Interviewer: The target is a DUF3783 domain-containing protein from Clostridia.

Target sequence: MEVNMSFDRLDIKDNTTKEGRACIIICNLGGKELKTVKNCASILGIRDQIVLYSKNGDSIIKDILENNINSECEEGRREKAIIFNALSQAKINLLIENLRRLRMNNVLKAVVTDTSINWSINEVISNLVAERTAINNGNFTDQHEK

Starting minibinder: DDEIIKLFIKAFASYGEPYPEAMIEAIVALNRLEMEDEEKAIKVTEKLIEKFKDNEEMRKNLESILENLKSQ

Co-folded model of the target and the binder:
Amino acid sequence: MEVNMSFDRLDIKDNTTKEGRACIIICNLGGKELKTVKNCASILGIRDQIVLYSKNGDSIIKDILENNINSECEEGRREKAIIFNALSQAKINLLIENLRRLRMNNVLKAVVTDTSINWSINEVISNLVAERTAINNGNFTDQHEK
Amino acid sequence: DDEIIKLFIKAFASYGEPYPEAMIEAIVALNRLEMEDEEKAIKVTEKLIEKFKDNEEMRKNLESILENLKSQ
């Protein structure tokens, strides 16, 4: 189950949808792409937007949510990602659909869970990349033992 | 652009629906305008803020957008 939860970049069964800091963490987006994500989020009432870059890659999600951000990572992940915290599934779905219509399909997406809240940004992105790679190659995550 | 303002007005006429298709259309149109002409997108957003000044939540959302558009 945990592997399948990590595999689904849009974990609709997360347990963070109602309490906590309702926000998004935007990783490694700049320029027009960043403005697009911020505006799509803002109109949905997601006004708390944390923008991070590779230098922030050692920051732990829990610490980021408490505004304690590390900026001294030299080998941070550079993949584009959006991490959702304490947002309703409806808002997450609408944001993702808006981004898809604006052709922003190259952005990794994850929700904060009781497990990932203790991960660094680098760990979150690495997990998302590994899951994408496994899906693209097929059979690497096949767990059906009937 | 008057068409974008109409899209936002339509989007906020919806009741009982979580984030209807009209909201998606309005946001897509505004972001496309920003990609083409940032200064005009700012002006349209300012008009929207005035239009929705009595709707506290939407005003806050639009002010957040305006801040994003003006950031360097």

Designer: Every structure and binding outcome here is computed, and none is measured.

Interviewer: If we change the binder's tyrosine 19 to serine, should we expect improvement?

Designer: Yes, improvement is expected, and this becomes the baseline. The loop residue gives up its contact with target Leu94, but binder Ile27, Val28 and Glu34 gain contacts with target Leu44, Asn98 and Asn39, respectively. Removing the ring may let helix 2 settle better, although binder Asn68 loses its hydrogen bond to target Ser42.

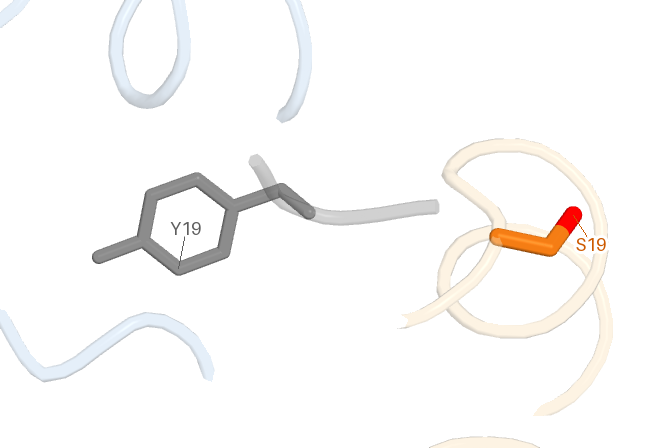
Tyrosine 19 to serine, old side chain gray and new orange, with no target residue (otherwise blue) near enough to draw. Here and below, any dashes link polar atoms that lie close in one sampled model; the text goes by what most predictions agree on, which may be fewer bonds.

Interviewer: Would changing lysine 60 to asparagine keep, gain or lose binding?

Designer: It is likely to lose binding. Both residues lie against target Arg47 from helix 4, and asparagine removes a close pairing of positive charges. That sounds helpful, so the contacts don't readily explain the decline.

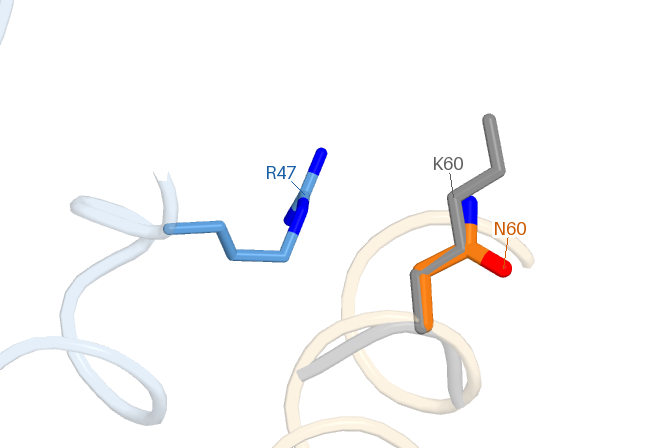
Lysine 60 to asparagine, beside target Arg47.

Interviewer: Should I expect lysine 60 to tryptophan to boost binding?

Designer: No, expect a large decline. The bulky ring only grazes target Arg47. Lysine's long, flexible chain may fit here better than either replacement, despite its charge.

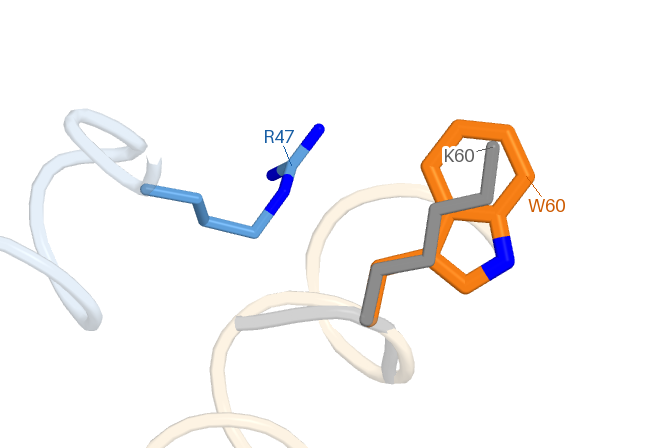
Lysine 60 to tryptophan, beside target Arg47.

Interviewer: Is it correct that changing glutamate 38 to tryptophan outperforms the baseline?

Designer: No, it is predicted to underperform. This helix 3 glutamate forms a salt bridge with target Lys35, while tryptophan finds no lasting partner. Losing the charge pair probably accounts for the cost.

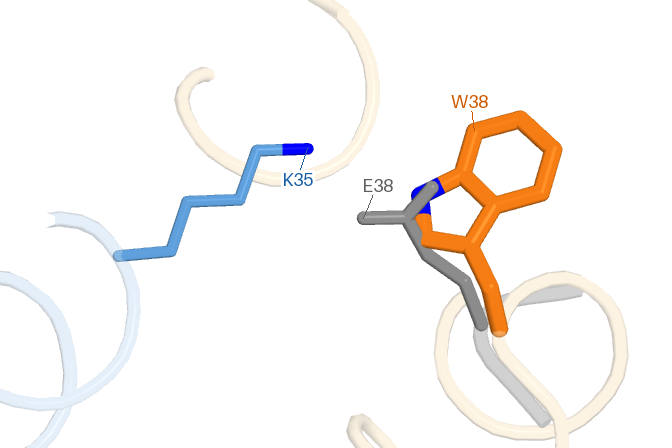
Glutamate 38 to tryptophan, with target Lys35.

Interviewer: Is the asparagine 61 to aspartate variant a stronger binder?

Designer: No, it is predicted to be far weaker. From helix 4, asparagine nestles against target Ser42 and Ile43 and hydrogen-bonds to Arg47 and the Ile43 backbone. With aspartate, the binder cannot be placed reliably. Aspartate lacks the amide's hydrogen-bond donor, which that backbone may require.

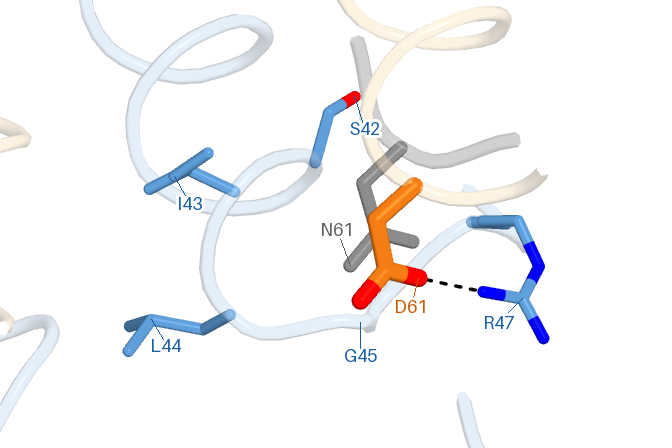
Asparagine 61 to aspartate, with target Ser42, Ile43 and Arg47.

Interviewer: If we change alanine 13 to glycine, should the binder improve?

Designer: No, expect no meaningful change. Neither residue at this loop position keeps contact with the target, so the methyl group seems dispensable.

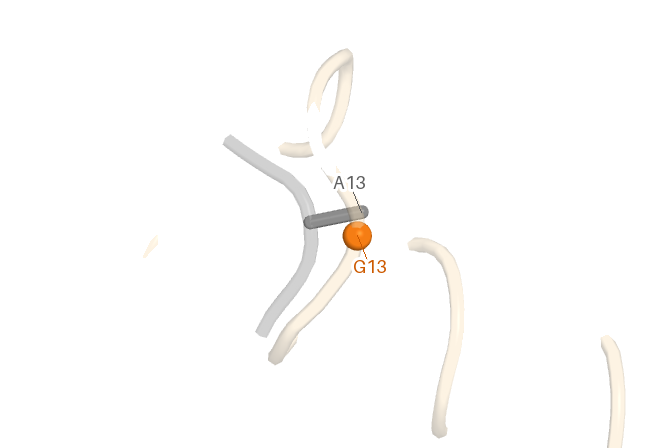
Alanine 13 to glycine, with no target residue near enough to draw.

Interviewer: Is glutamate 34 to alanine expected to keep, gain or lose binding?

Designer: It is likely to gain binding, and it joins the baseline. This helix 2 position loses its contact and hydrogen bond with target Asn39. Meanwhile, binder Phe12 meets target Ile43, and the backbone of binder Ser71 hydrogen-bonds to target Lys35. The smaller residue may allow a better fit elsewhere.

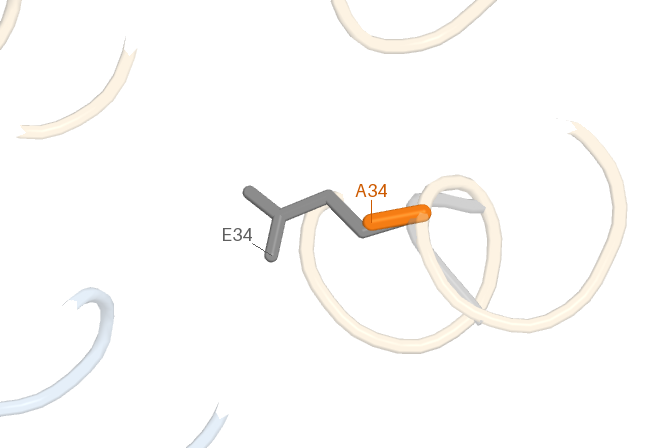
Glutamate 34 to alanine, with no target residue close enough to show.

Interviewer: Should I expect a boost from proline 20 to valine?

Designer: No, expect no change. Either residue, in helix 2, merely brushes target Leu94. Binder Phe12 loses touch with target Ile43, without evident cost.

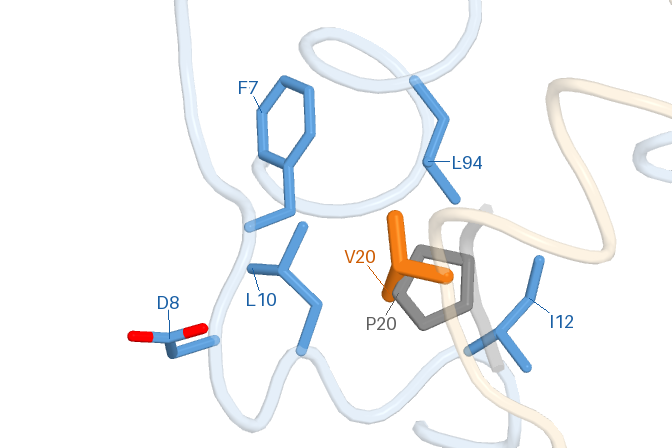
Proline 20 to valine, with target Phe7, Asp8, Leu10, Ile12 and Leu94.

Interviewer: Is it fair to say phenylalanine 12 to isoleucine beats the baseline?

Designer: No, it underperforms in the predictions. The ring reaches from helix 1 to target Ile43, whereas isoleucine makes no sustained contact. Binder Ile27 also loses target Leu44. Hydrophobicity alone seems insufficient, so size or shape may matter.

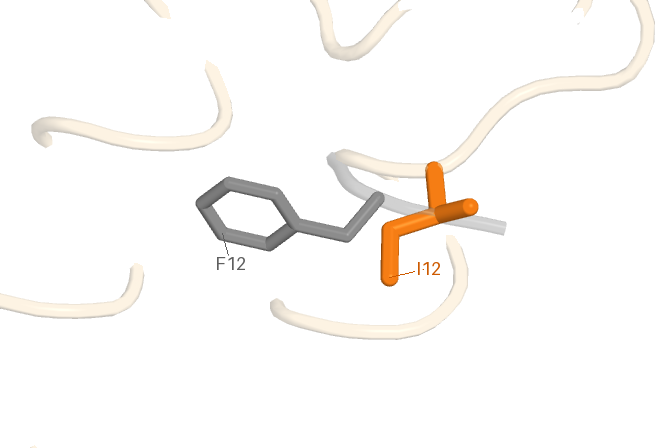
Phenylalanine 12 to isoleucine, with no target residue within drawing distance.

Interviewer: Does isoleucine 27 to methionine make a stronger binder?

Designer: No, it is predicted to bind about as well. In helix 2, methionine retains target Ile43, Leu44 and Asn98 but loses Cys40, and binder Phe12, Ile24 and Met35 also shed contacts. Another nonpolar chain apparently serves this largely hydrophobic patch adequately.

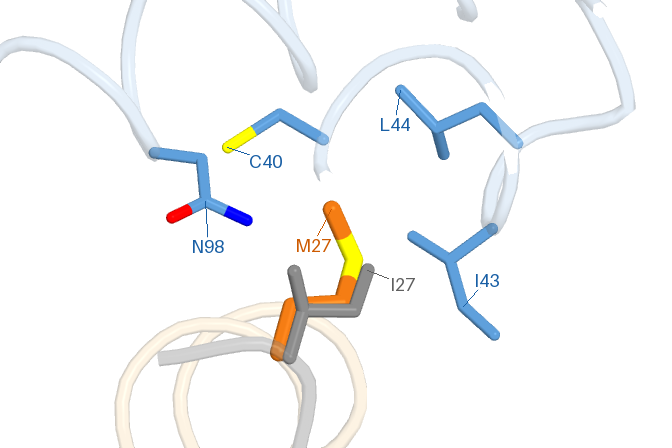
Isoleucine 27 to methionine, among target Cys40, Ile43, Leu44 and Asn98.

Interviewer: If we change asparagine 61 to phenylalanine, should we expect improvement?

Designer: No, expect a steep decline, with no trustworthy bound arrangement. The ring cannot reproduce asparagine's hydrogen bonds to target Arg47 and the Ile43 backbone. Together with aspartate, this suggests the site needs a compact, neutral amide.

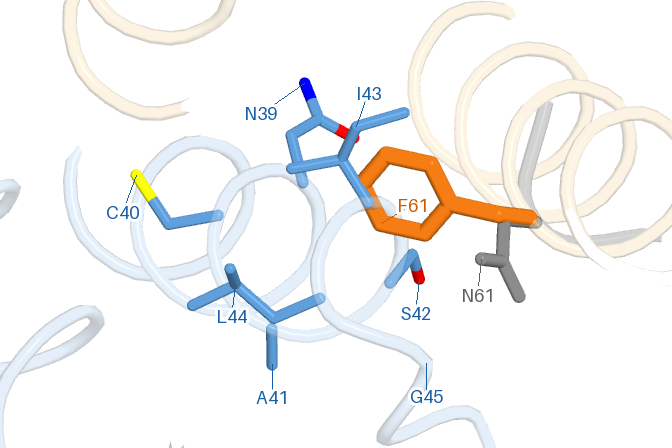
Asparagine 61 to phenylalanine, overlaid on the baseline pose beside target Asn39 through Gly45.

Interviewer: Would proline 20 to asparagine keep, gain or lose binding?

Designer: It is likely to keep it. Asparagine rests more fully against target Leu94 than proline does, without a clear benefit. As with valine, the position looks tolerant, and proline stays.

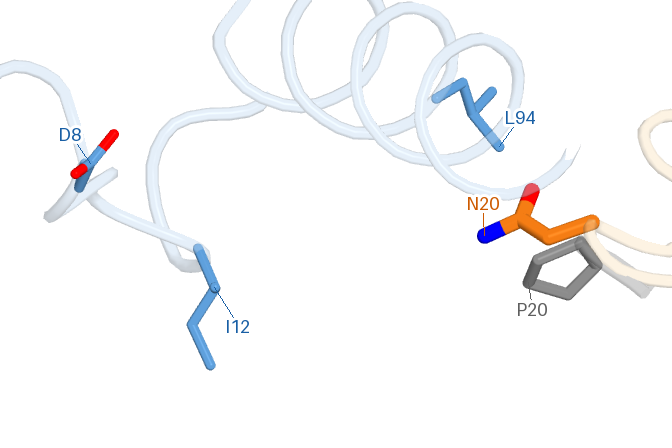
Proline 20 to asparagine, with target Asp8, Ile12 and Leu94.

Interviewer: Should serine 71 to glutamine boost binding?

Designer: No, expect no change. This loop residue keeps its backbone hydrogen bond to target Lys35 and adds a hydrogen bond to Lys38. Near the chain's end, the cost of ordering a flexible side chain may cancel that gain.

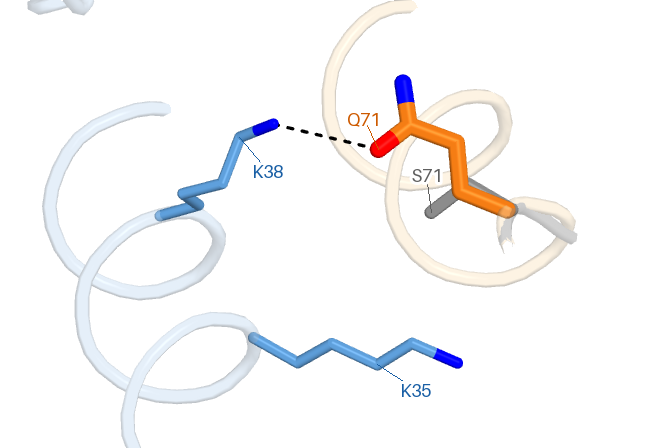
Serine 71 to glutamine, with target Lys35 and Lys38.

Interviewer: Is it correct that phenylalanine 12 to lysine outperforms the baseline?

Designer: No, it is predicted to fall far short. The contact with target Ile43 disappears, and binder Ile27 loses target Cys40. Both replacements remove the ring, and lysine may fare especially badly because it also brings charge into nonpolar surroundings.

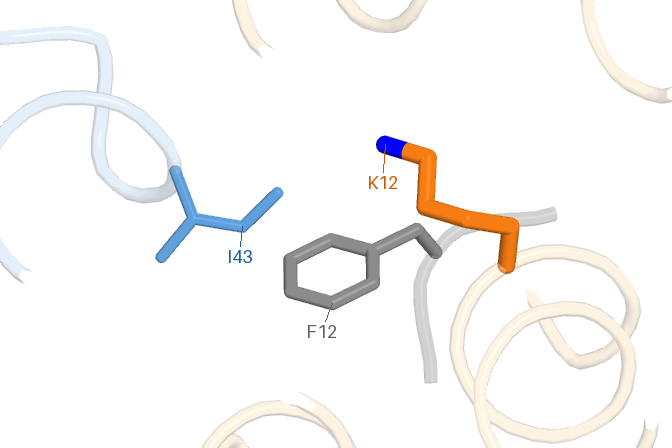
Phenylalanine 12 to lysine, with target Ile43.

Interviewer: Is the isoleucine 65 to alanine variant a stronger binder?

Designer: Yes, it is predicted to be stronger, and it becomes the baseline. Alanine still touches target Ile43 but releases Asn39. Binder Asn68 gains hydrogen bonds to target Ser42 and the Lys38 backbone, and the backbone of binder Val28 bonds to target Asn98. Less bulk may let helix 4 reseat, even though binder Phe12, Met58 and Leu62 lose contact with target Ile43.

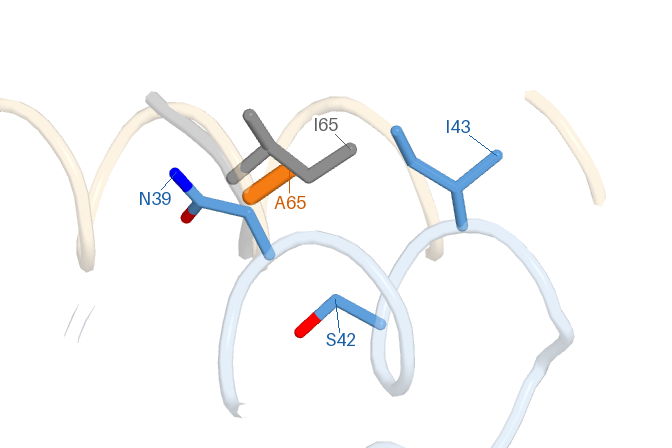
Isoleucine 65 to alanine, with target Asn39, Ser42 and Ile43.

Interviewer: If we change isoleucine 27 to glutamine, should the binder improve?

Designer: No, expect a decline. Glutamine still touches target Ile43, Leu44 and Asn98, and hydrogen-bonds to Asn98 and the Cys40 backbone. However, binder Val28 loses its hold on target Asn98. Since methionine is tolerated, burying a polar group probably costs more than the new bonds repay.

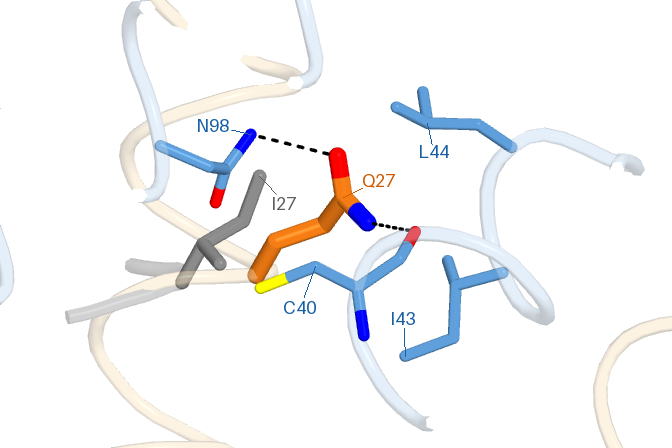
Isoleucine 27 to glutamine, among target Cys40, Ile43, Leu44 and Asn98.

Interviewer: Is asparagine 31 to isoleucine expected to keep, gain or lose binding?

Designer: It is likely to keep it. This helix 2 position retains target Leu102 and adds Asn39. Binder Asn68 gains a hydrogen bond to target Asn39, while binder Val28 loses its backbone bond to target Asn98, plausibly an even trade.

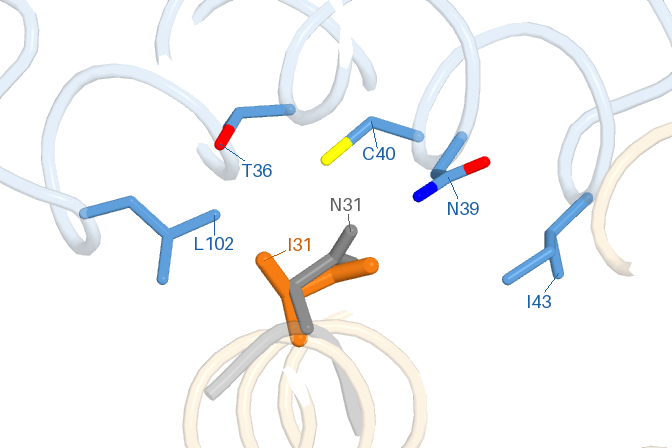
Asparagine 31 to isoleucine, with target Thr36, Asn39, Cys40, Ile43 and Leu102.

Interviewer: Should I expect isoleucine 24 to aspartate to boost binding?

Designer: No, expect no change. From helix 2, isoleucine lies against target Leu94, Glu97 and Arg101. Aspartate forms a salt bridge with target Arg101 and a hydrogen bond with Asn98, but loses Leu94 and sits near the negative Glu97. Binder Arg32 also approaches the positive target Arg101, and binder Val28 loses target Asn98. The gains and penalties seem to cancel.

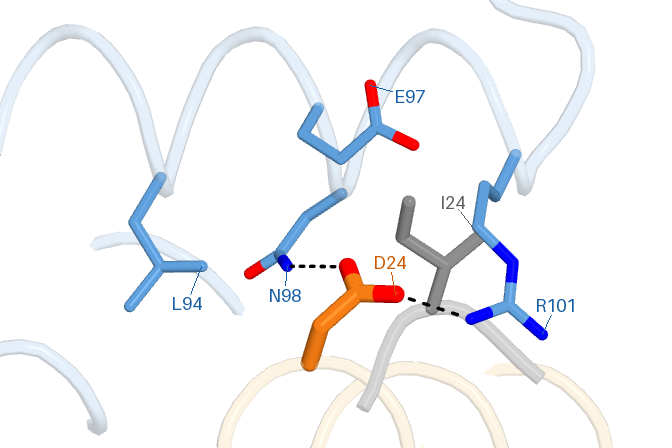
Isoleucine 24 to aspartate, with target Leu94, Glu97, Asn98 and Arg101.

Interviewer: Which design comes out best overall?

Designer: The one combining tyrosine 19 to serine, glutamate 34 to alanine and isoleucine 65 to alanine. It is predicted to be far better than the start, with a confidently modelled interface.

Final sequence: DDEIIKLFIKAFASYGEPSPEAMIEAIVALNRLAMEDEEKAIKVTEKLIEKFKDNEEMRKNLESALENLKSQ

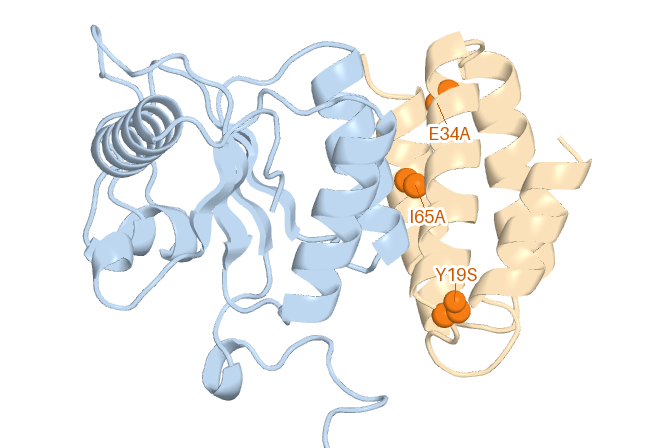
The final complex, with the target pale blue, the binder pale orange and the changed side chains as orange spheres.

Interviewer: What does this target want from a binder?

Designer: The predictions favor a nonpolar center bordered by specific polar contacts. Binder position 27 suits isoleucine or methionine against target Ile43 and Leu44, while binder Phe8 helps cover Ile43 and binder Val28 meets target Asn98, Arg101 and Leu102. They strongly favor binder Asn61 for bonding to target Arg47 and the Ile43 backbone. They also favor binder Glu38 opposite target Lys35, and binder Lys60 alongside target Arg47. Binder Phe12 is preferred to both replacements, though its direct contact is absent from the final design.

Small side chains are favored at binder positions 19, 34 and 65, while 13, 20, 24, 31 and 71 tolerate the changes tried. The predictions argue against charge at 12, a polar amide at 27, tryptophan at 38 or 60, and giving up the amide at 61.